The target is a protein annotated as containing the C-terminal domain of an extracellular endo-alpha-(1->5)-L-arabinanase. The site is a surface of beta strands and neighbouring loops, where threonines mix with hydrophobic and charged side chains.

Target sequence: MKNKIQLFLFFLLVFSNFGFSQEKTIPAKTNINGVWEDINSGVQNAVAIITEQNGKVIFSHYLEWKGQKFTESGIGKRTGNTIIYTVDVTLPIEGWATQGTHTLTLSADGNTLEGTYIDNKKRTGAIAFKRVR

Starting nanobody (VHH): EVQLVESGGGLVQPGRSLTLSCAASGFTSSNNVMGWYRQAPGKQRELVALIDLVVTLYADSVKGRFTISRDNAKNSIYLQMNSLRPEDTALYYCAKYEPKIGYGVDEPPAYWGQGTQVTVSS

Modelled complex:
């Protein structure tokens, strides 16, 4: 699993950098480091902590879902305003996938991450985060 | 309105390759997952592959043989099918999701094409 994800991320980076990598405009406020609220109505008290450095992304996400409290975490890459990362769940949760890949787009104002997931139970859905800090 | 048009199906011998194409029109949202499904005679429609931007997922039965790809400039997805087997014979459908925010939801695709027949002769 890990090797396949690294291969896909490498391929993505090559294509993503082709059209935009040559220079320029990295607005200071587009950094995604911070604390982000998960606005999905199906979870409670859900918060993500995200850091990035040199295009690498570290993601940790606390959730309460159907009375269960857990964390999913992982690593990924940022290219432009696109953030792609894979997460693993810290413990098996009935009804919840053990792995997923999230594809997020950062809003122009830098305060919203929105996108989709594809998980290892072959499901997909929309996800969104709002910056707290 | 969203329309999905598949092409590229046909009759091929086992072990050969075939590329399916799906042209989409009438896009209303940029953050959409698309995919390929197939339905063999007498069987239920099953997922073959999903793609979200460049992130992909495959059914176990096709992993390593099939490759899904996307060309956003042409609003199209493709399915490269290598090492075809008689059991790959099916009507292949292009599908597009409009996912809603939610975890653990098994939401079906919102749009389907008419399908393109792939027949792998034994």
């Amino acid at each position: 699993m890990k090797n396949k994800i690294q291969l896909f991320l490498f391929f993505l980076l090559v294509f993503s950098n082709f059209g935009f990598s040559q220079e320029k405009t990295i607005p200071a406020k587009t950094n995604i480091n911070g604390v982000w609220e998960d606005i999905n109505s199906g979870v409670q008290n859900a918060v993500a902590i995200i850091t990035e450095q040199n295009g690498k992304v570290i993601f940790s996400h606390y959730l309460e879902w159907k009375g269960q409290k857990f964390t999913e975490s992982g690593i990924g890459k940022r290219t432009g305003n696109t953030i792609i990362y894979t997460v693993d769940v810290t413990l098996p949760i009935e009804g919840w996938a053990t792995q997923g890949t999230h594809t997020l787009t950062l809003s122009a104002d830098g305060n919203t991450l929105e996108g989709t997931y594809i998980d290892n139970k072959k499901r997909t859905g929309a996800i969104a985060f709002k910056r707290v800090r | 309105e969203v329309q999905l048009v598949e092409s590229g199906g046909g009759l091929v011998q086992p072990g050969r390759s075939l590329t399916l194409s799906c042209a989409a029109s009438g896009f209303t949202s940029s953050n959409n997952v698309m995919g390929w499904y197939r339905q063999a005679p007498g069987k239920q429609r099953e997922l073959v592959a999903l793609i979200d931007l460049v992130v992909t997922l495959y059914a176990d039965s096709v992993k390593g043989r099939f490759t899904i790809s996307r060309d956003n400039a042409k609003n199209s997805i493709y399915l490269q099918m290598n090492s075809l087997r008689p059991e790959d014979t099916a009507l292949y459908y292009c599908a597009k999701y409009e996912p809603k925010i939610g975890y653990g939801v098994d939401e079906p695709p919102a749009y389907w094409g008419q399908g393109t027949q792939v027949t792998v002769s034994s």

Numbering runs sequentially along each chain rather than by an antibody scheme. All structures and effects on binding here are computational predictions, not measurements.

The binder meets the site with its three variable loops, CDR1, CDR2 and CDR3, and one framework residue. Each candidate makes one swap in the reference, the best design so far, which is initially the starting nanobody.

## Tyr103 to arginine

If you tried Y103R in the binder's CDR3, what outcome would you anticipate?

Essentially no change in predicted binding. Tyr103 hydrogen-bonds to target Asp38 and nestles against target Asn40, Val43, Leu63, Trp96 and Ile127. Arginine holds no lasting contact, so the contacts do not explain the tie. The reference keeps tyrosine.

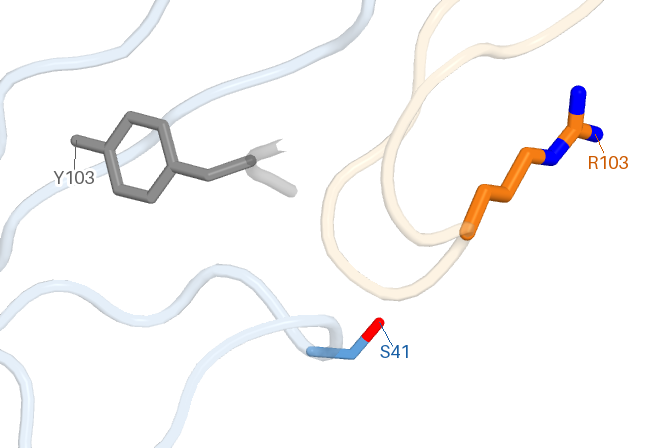
Y103R near target Ser41, with the old binder laid onto the new pose, the old side chain gray, the new one orange and target residues blue. Here and below, any dashes link polar atoms that lie close in one sampled model; the discussion ignores those that don't recur across predictions.

## Asp52 to serine

Would D52S in CDR2 help or hurt the interaction?

It is predicted to hurt badly. Asp52 hydrogen-bonds to target Thr116 and rests against target Ile118. With serine, the binder cannot be placed reliably, perhaps because this side chain is too short to do the same job. Asp52 stays.

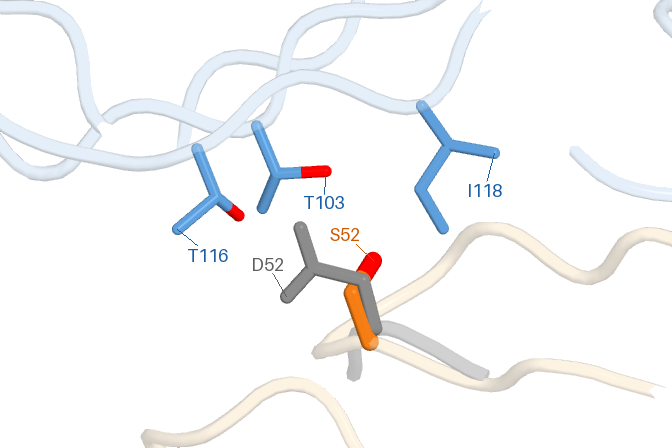
D52S laid onto the earlier design's pose, with target Thr103, Thr116 and Ile118.

## Asn31 to tyrosine

What does N31Y in CDR1 do to the strength of the complex?

Nothing notable is predicted. Asn31 only grazes target Thr116, whereas tyrosine lies against target Gly115. Binder Asp52 gains a hydrogen bond to target Thr103, while binder Val55 leaves target Ile84. These small shifts may cancel, and the reference stands.

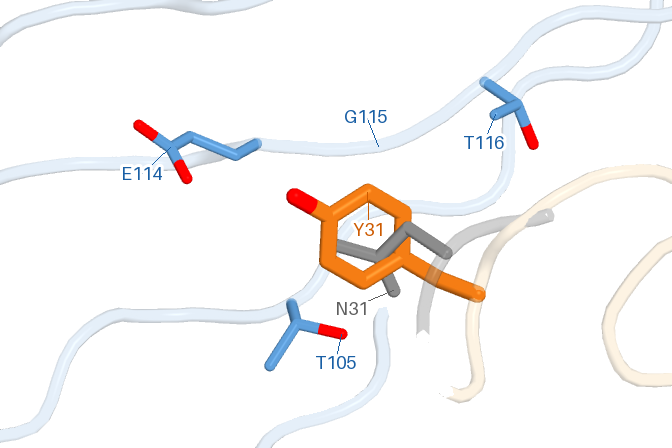
N31Y with target Thr105, Glu114, Gly115 and Thr116.

## Lys100 to valine

Is K100V in CDR3 an upgrade?

No, more of a predicted sidegrade. Both residues form a backbone-to-backbone hydrogen bond with target Ala126, which probably explains why lysine's charge is dispensable. Binder Asp52 gains a bond to target Thr103, and binder Pro99 loses touch with target Gly125. Lys100 stays.

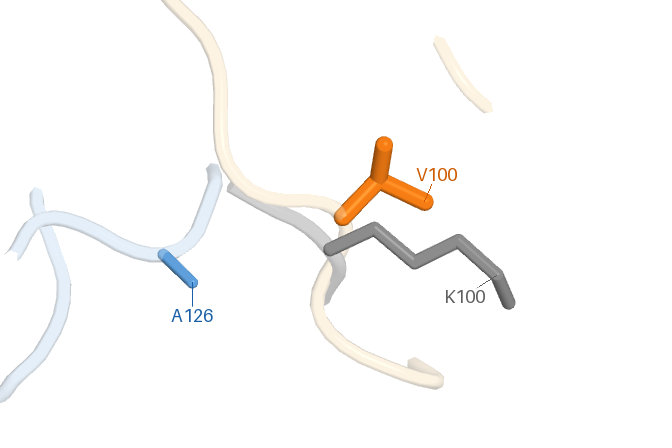
K100V beside target Ala126.

## Lys100 to tyrosine

Would you expect K100Y to help this binder engage the target?

No, it is expected to hinder engagement severely. Lys100 pairs its backbone with target Ala126, but the tyrosine candidate has no dependable binding arrangement. Since valine is tolerated, the bulky ring is a likelier cause than the lost charge. The swap is dropped.

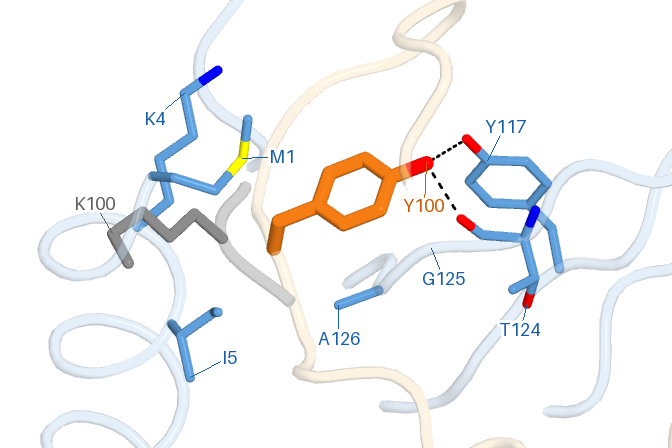
K100Y with target residues including Tyr117, Thr124, Gly125 and Ala126.

## Ile101 to arginine

If you tried I101R in CDR3, what would you anticipate for binding?

A predicted improvement. Ile101 touches target Asn40 and Ala126, while arginine lies against target Asn40 and Ile127. Binder Pro99 also reaches target Thr116, and binder Val105 gains a backbone hydrogen bond to target Tyr117. A long side chain with a polar tip may better suit this partly polar patch. This candidate becomes the reference.

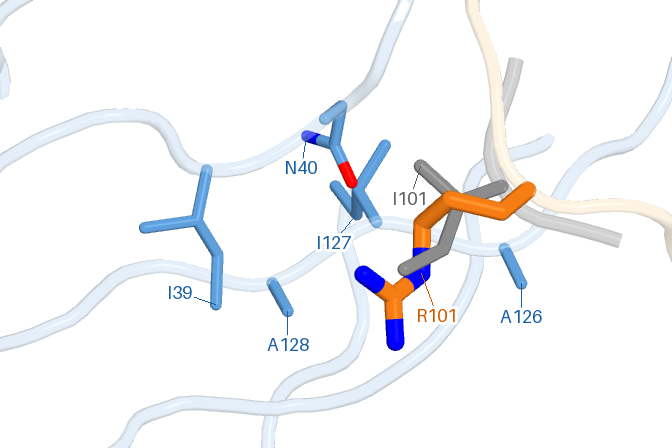
I101R with target Ile39, Asn40, Ala126, Ile127 and Ala128.

## Arg101 to glycine

Would R101G help or hurt the interaction?

Hurt, according to the prediction. Glycine gives up arginine's packing against target Asn40 and Ile127, merely brushing target Asn40 and Ala126. Its binder neighbours Lys100 and Gly102 both lose their backbone bonds to target Ala126, suggesting that a side chain here helps hold the loop against the strand. Arg101 stays.

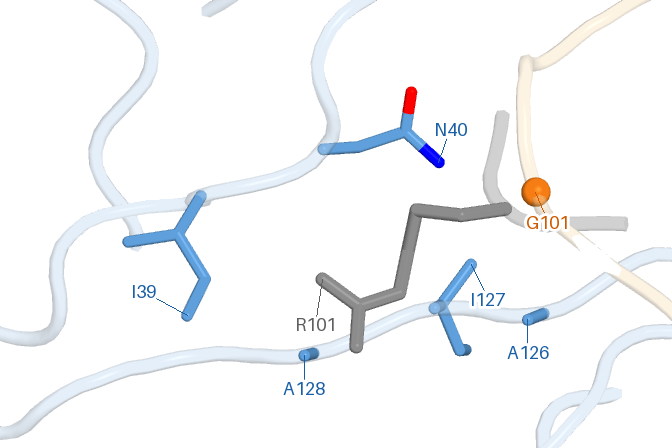
R101G with target Ile39, Asn40, Ala126, Ile127 and Ala128.

## Glu107 to glutamine

What does E107Q in CDR3 do to the strength of the complex?

It strengthens the modelled complex. Glu107 has no stable target contact, and glutamine only skims target Thr124 and Gly125, so the effect is probably indirect. Binder Arg101 leaves target Ile127 and forms a salt bridge with target Glu114. Binder Gly104 and Val105 lose backbone bonds to target Tyr117, and Gly104 gains one to target Arg123. Removing the negative charge may let the loop settle differently. The reference now carries I101R and E107Q.

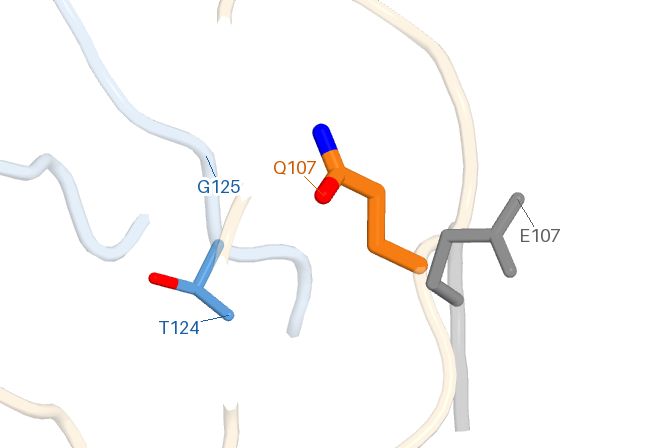
E107Q near target Thr124 and Gly125.

## Arg101 to lysine

Is R101K an upgrade?

No, it is computed to be a sidegrade. Lysine keeps the contact with target Ala126 and leans on target Asn40, but lacks the salt bridge to target Glu114. That bridge thus seems dispensable, and a long, positive side chain may be enough. The reference retains arginine.

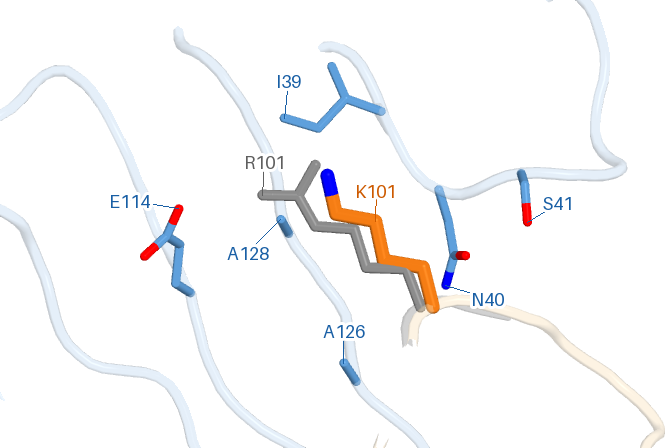
R101K with target residues including Asn40, Glu114 and Ala126.

## Val55 to tryptophan

Would you expect V55W in CDR2 to help engagement?

No, predicted engagement falls sharply. Val55 sits against target Ile84 and Thr101. Tryptophan instead hydrogen-bonds to target Thr103 and covers target Ile118, while binder Leu50 loses Ile118 and binder Val33 loses target Thr116 and Thr124. The large ring seems to win its contacts by displacing others. Val55 stays.

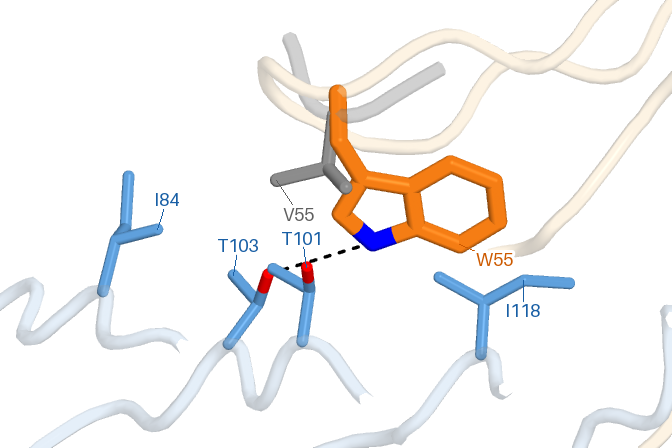
V55W with target Ile84, Thr101, Thr103 and Ile118.

## Leu53 to histidine

If you tried L53H in CDR2, what outcome would you anticipate?

Essentially no change in computed binding. Histidine rests on target Thr103 as leucine does, though binder Val55 slips off target Ile84. Threonine has both a methyl and a hydroxyl, which may let it accept either partner. The reference is unchanged.

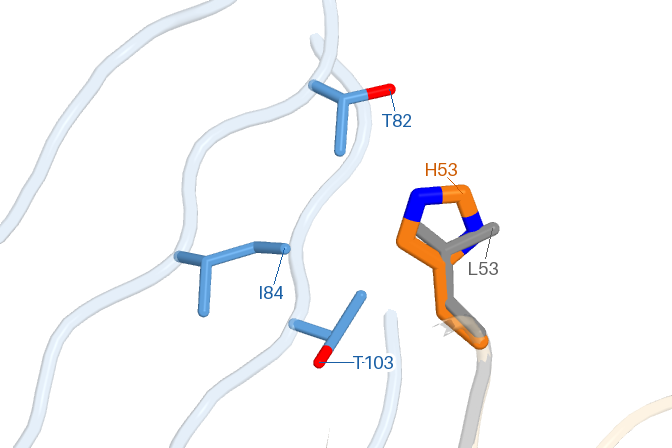
L53H with target Thr82, Ile84 and Thr103.

## Asp52 to asparagine

Would D52N help or hurt the interaction?

It hurts the predicted interaction. Asparagine preserves aspartate's contacts with target Thr116 and Ile118 and even adds a hydrogen bond to target Thr103. Binder Val55 loses target Ile84, but that also happens with neutral swaps. The contacts leave the decline unexplained, though aspartate's charge may matter. Asp52 stays.

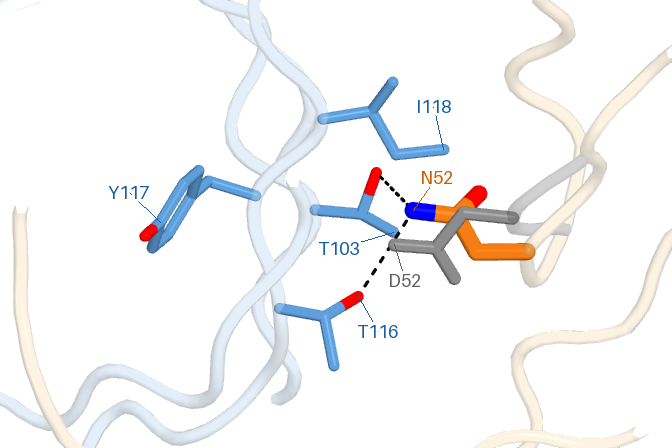
D52N with target Thr103, Thr116, Tyr117 and Ile118.

## Asp52 to threonine

What does D52T do to the strength of the complex?

It greatly weakens the modelled complex. Threonine still touches target Ile118 but loses the hydrogen bond to target Thr116, and binder Val33 parts from target Thr124. Together with serine and asparagine, this suggests that the position needs reach for hydrogen bonding most, and benefits from negative charge too. The reference stands.

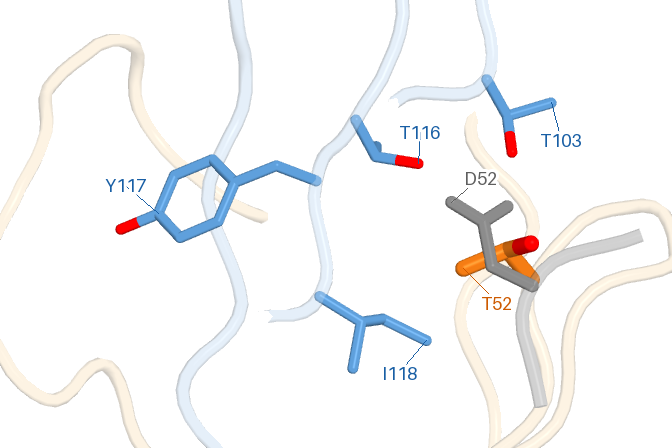
D52T with target Thr103, Thr116, Tyr117 and Ile118.

## Gly102 to valine

Is G102V in CDR3 an upgrade?

Yes, a predicted upgrade. Valine keeps glycine's backbone hydrogen bond to target Tyr117 and loses the one to target Ala126. Binder Arg101 gains a backbone pairing with target Ser41, while binder Tyr103 exchanges a hydrogen bond to target Asn40 for packing against target Tyr117. Valine adds no packing of its own, so it may act by restricting the loop's shape. G102V joins the reference.

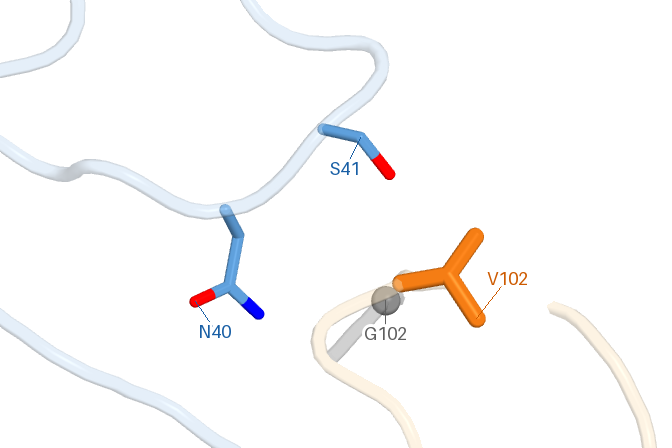
G102V near target Asn40 and Ser41.

## Leu57 to tryptophan

Would you expect L57W in CDR2 to help engagement?

No, it is expected to hinder it. Leu57 spans target Ile118 and Lys122, whereas tryptophan touches only the lysine. Binder Leu47 also loses that lysine, and binder Arg101 loses a backbone bond to target Ser41. The broad ring may fit poorly where leucine's compact branch meets two aliphatic surfaces. Leu57 stays.

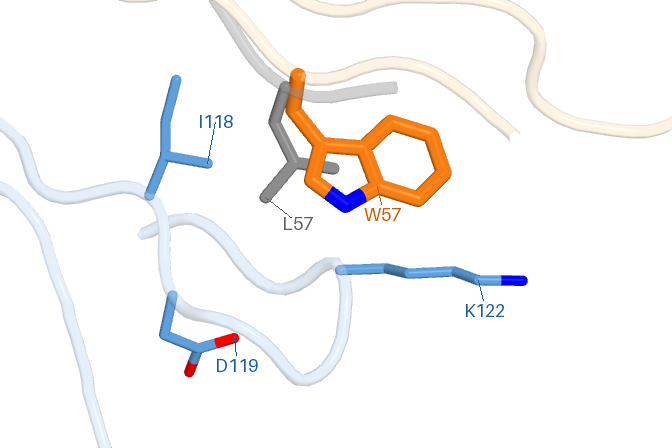
L57W with target Ile118, Asp119 and Lys122.

## Gly104 to tyrosine

If you tried G104Y in CDR3, what would you anticipate for binding?

A predicted decline. Gly104 hydrogen-bonds through its backbone to target Arg123. Tyrosine bonds to target Tyr117 instead and presses against target Trp96, Ala97, Tyr117, Asp119 and Arg123. The extra contact does not pay, possibly because the loop needs glycine's backbone freedom or the ring screens charged groups from water. Gly104 stays.

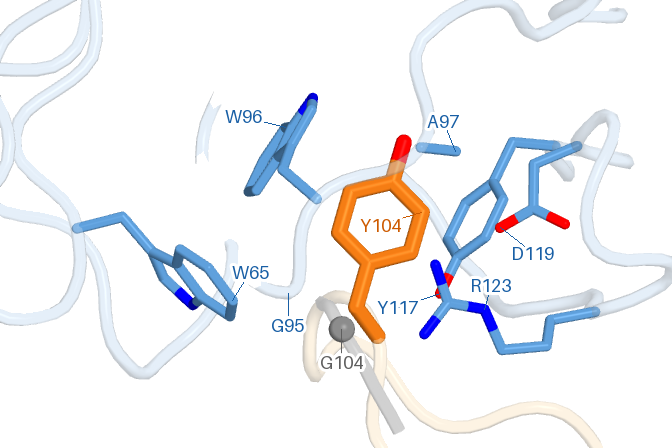
G104Y with target residues including Trp96, Ala97, Tyr117, Asp119 and Arg123.

## Pro99 to serine

Would P99S in CDR3 help or hurt the interaction?

It is predicted to hurt greatly. Pro99 lies against target Gly125 and Ala126, and with serine no trustworthy placement of the binder emerges. Proline's ring may both cover these small residues and brace the loop for the backbone pairing next door. Pro99 stays.

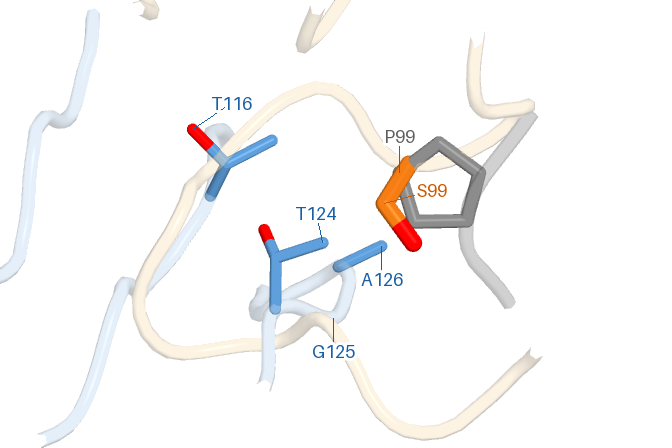
P99S laid onto the earlier design's pose, with target Thr116, Thr124, Gly125 and Ala126.

## The resulting design

The best design carries I101R, E107Q and G102V. Its predicted binding is far better than the starting nanobody's, and its interface is modelled with confidence.

Final sequence: EVQLVESGGGLVQPGRSLTLSCAASGFTSSNNVMGWYRQAPGKQRELVALIDLVVTLYADSVKGRFTISRDNAKNSIYLQMNSLRPEDTALYYCAKYEPKRVYGVDQPPAYWGQGTQVTVSS

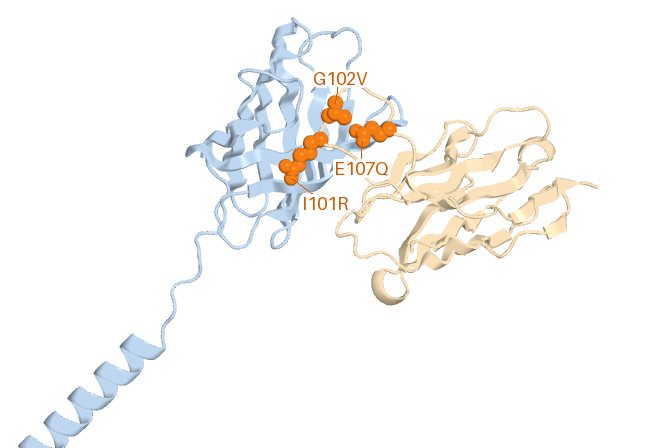
The final complex, with the target pale blue, the binder pale orange and side chains that differ from the start as orange spheres.

## What this target wants

The predictions favor a CDR3 shaped to lie along the target strand around Ala126. In the binder, that means proline at 99, lysine or valine at 100, a long positive side chain at 101, valine over glycine at 102, glycine at 104 and neutral glutamine over glutamate at 107. Binder Tyr103 covers a largely hydrophobic patch, although arginine does about as well in the starting design.

Across target Thr101, Thr103, Thr116, Ile118 and Lys122, the predictions favor aspartate at binder position 52, hydrogen-bonding to a threonine, with compact aliphatic side chains at 55 and 57. Binder positions 31 and 53 tolerate the swaps tried. Binder Val33, Leu47, Leu50 and Tyr97 supply further packing, but no candidate varies them.

They disfavor large aromatics at binder positions 55, 57, 100 and 104, serine, threonine or asparagine at 52, serine at 99 and glycine at 101. On this surface, predicted gains seem to come more from how the loop settles than from adding contacts with bulky rings.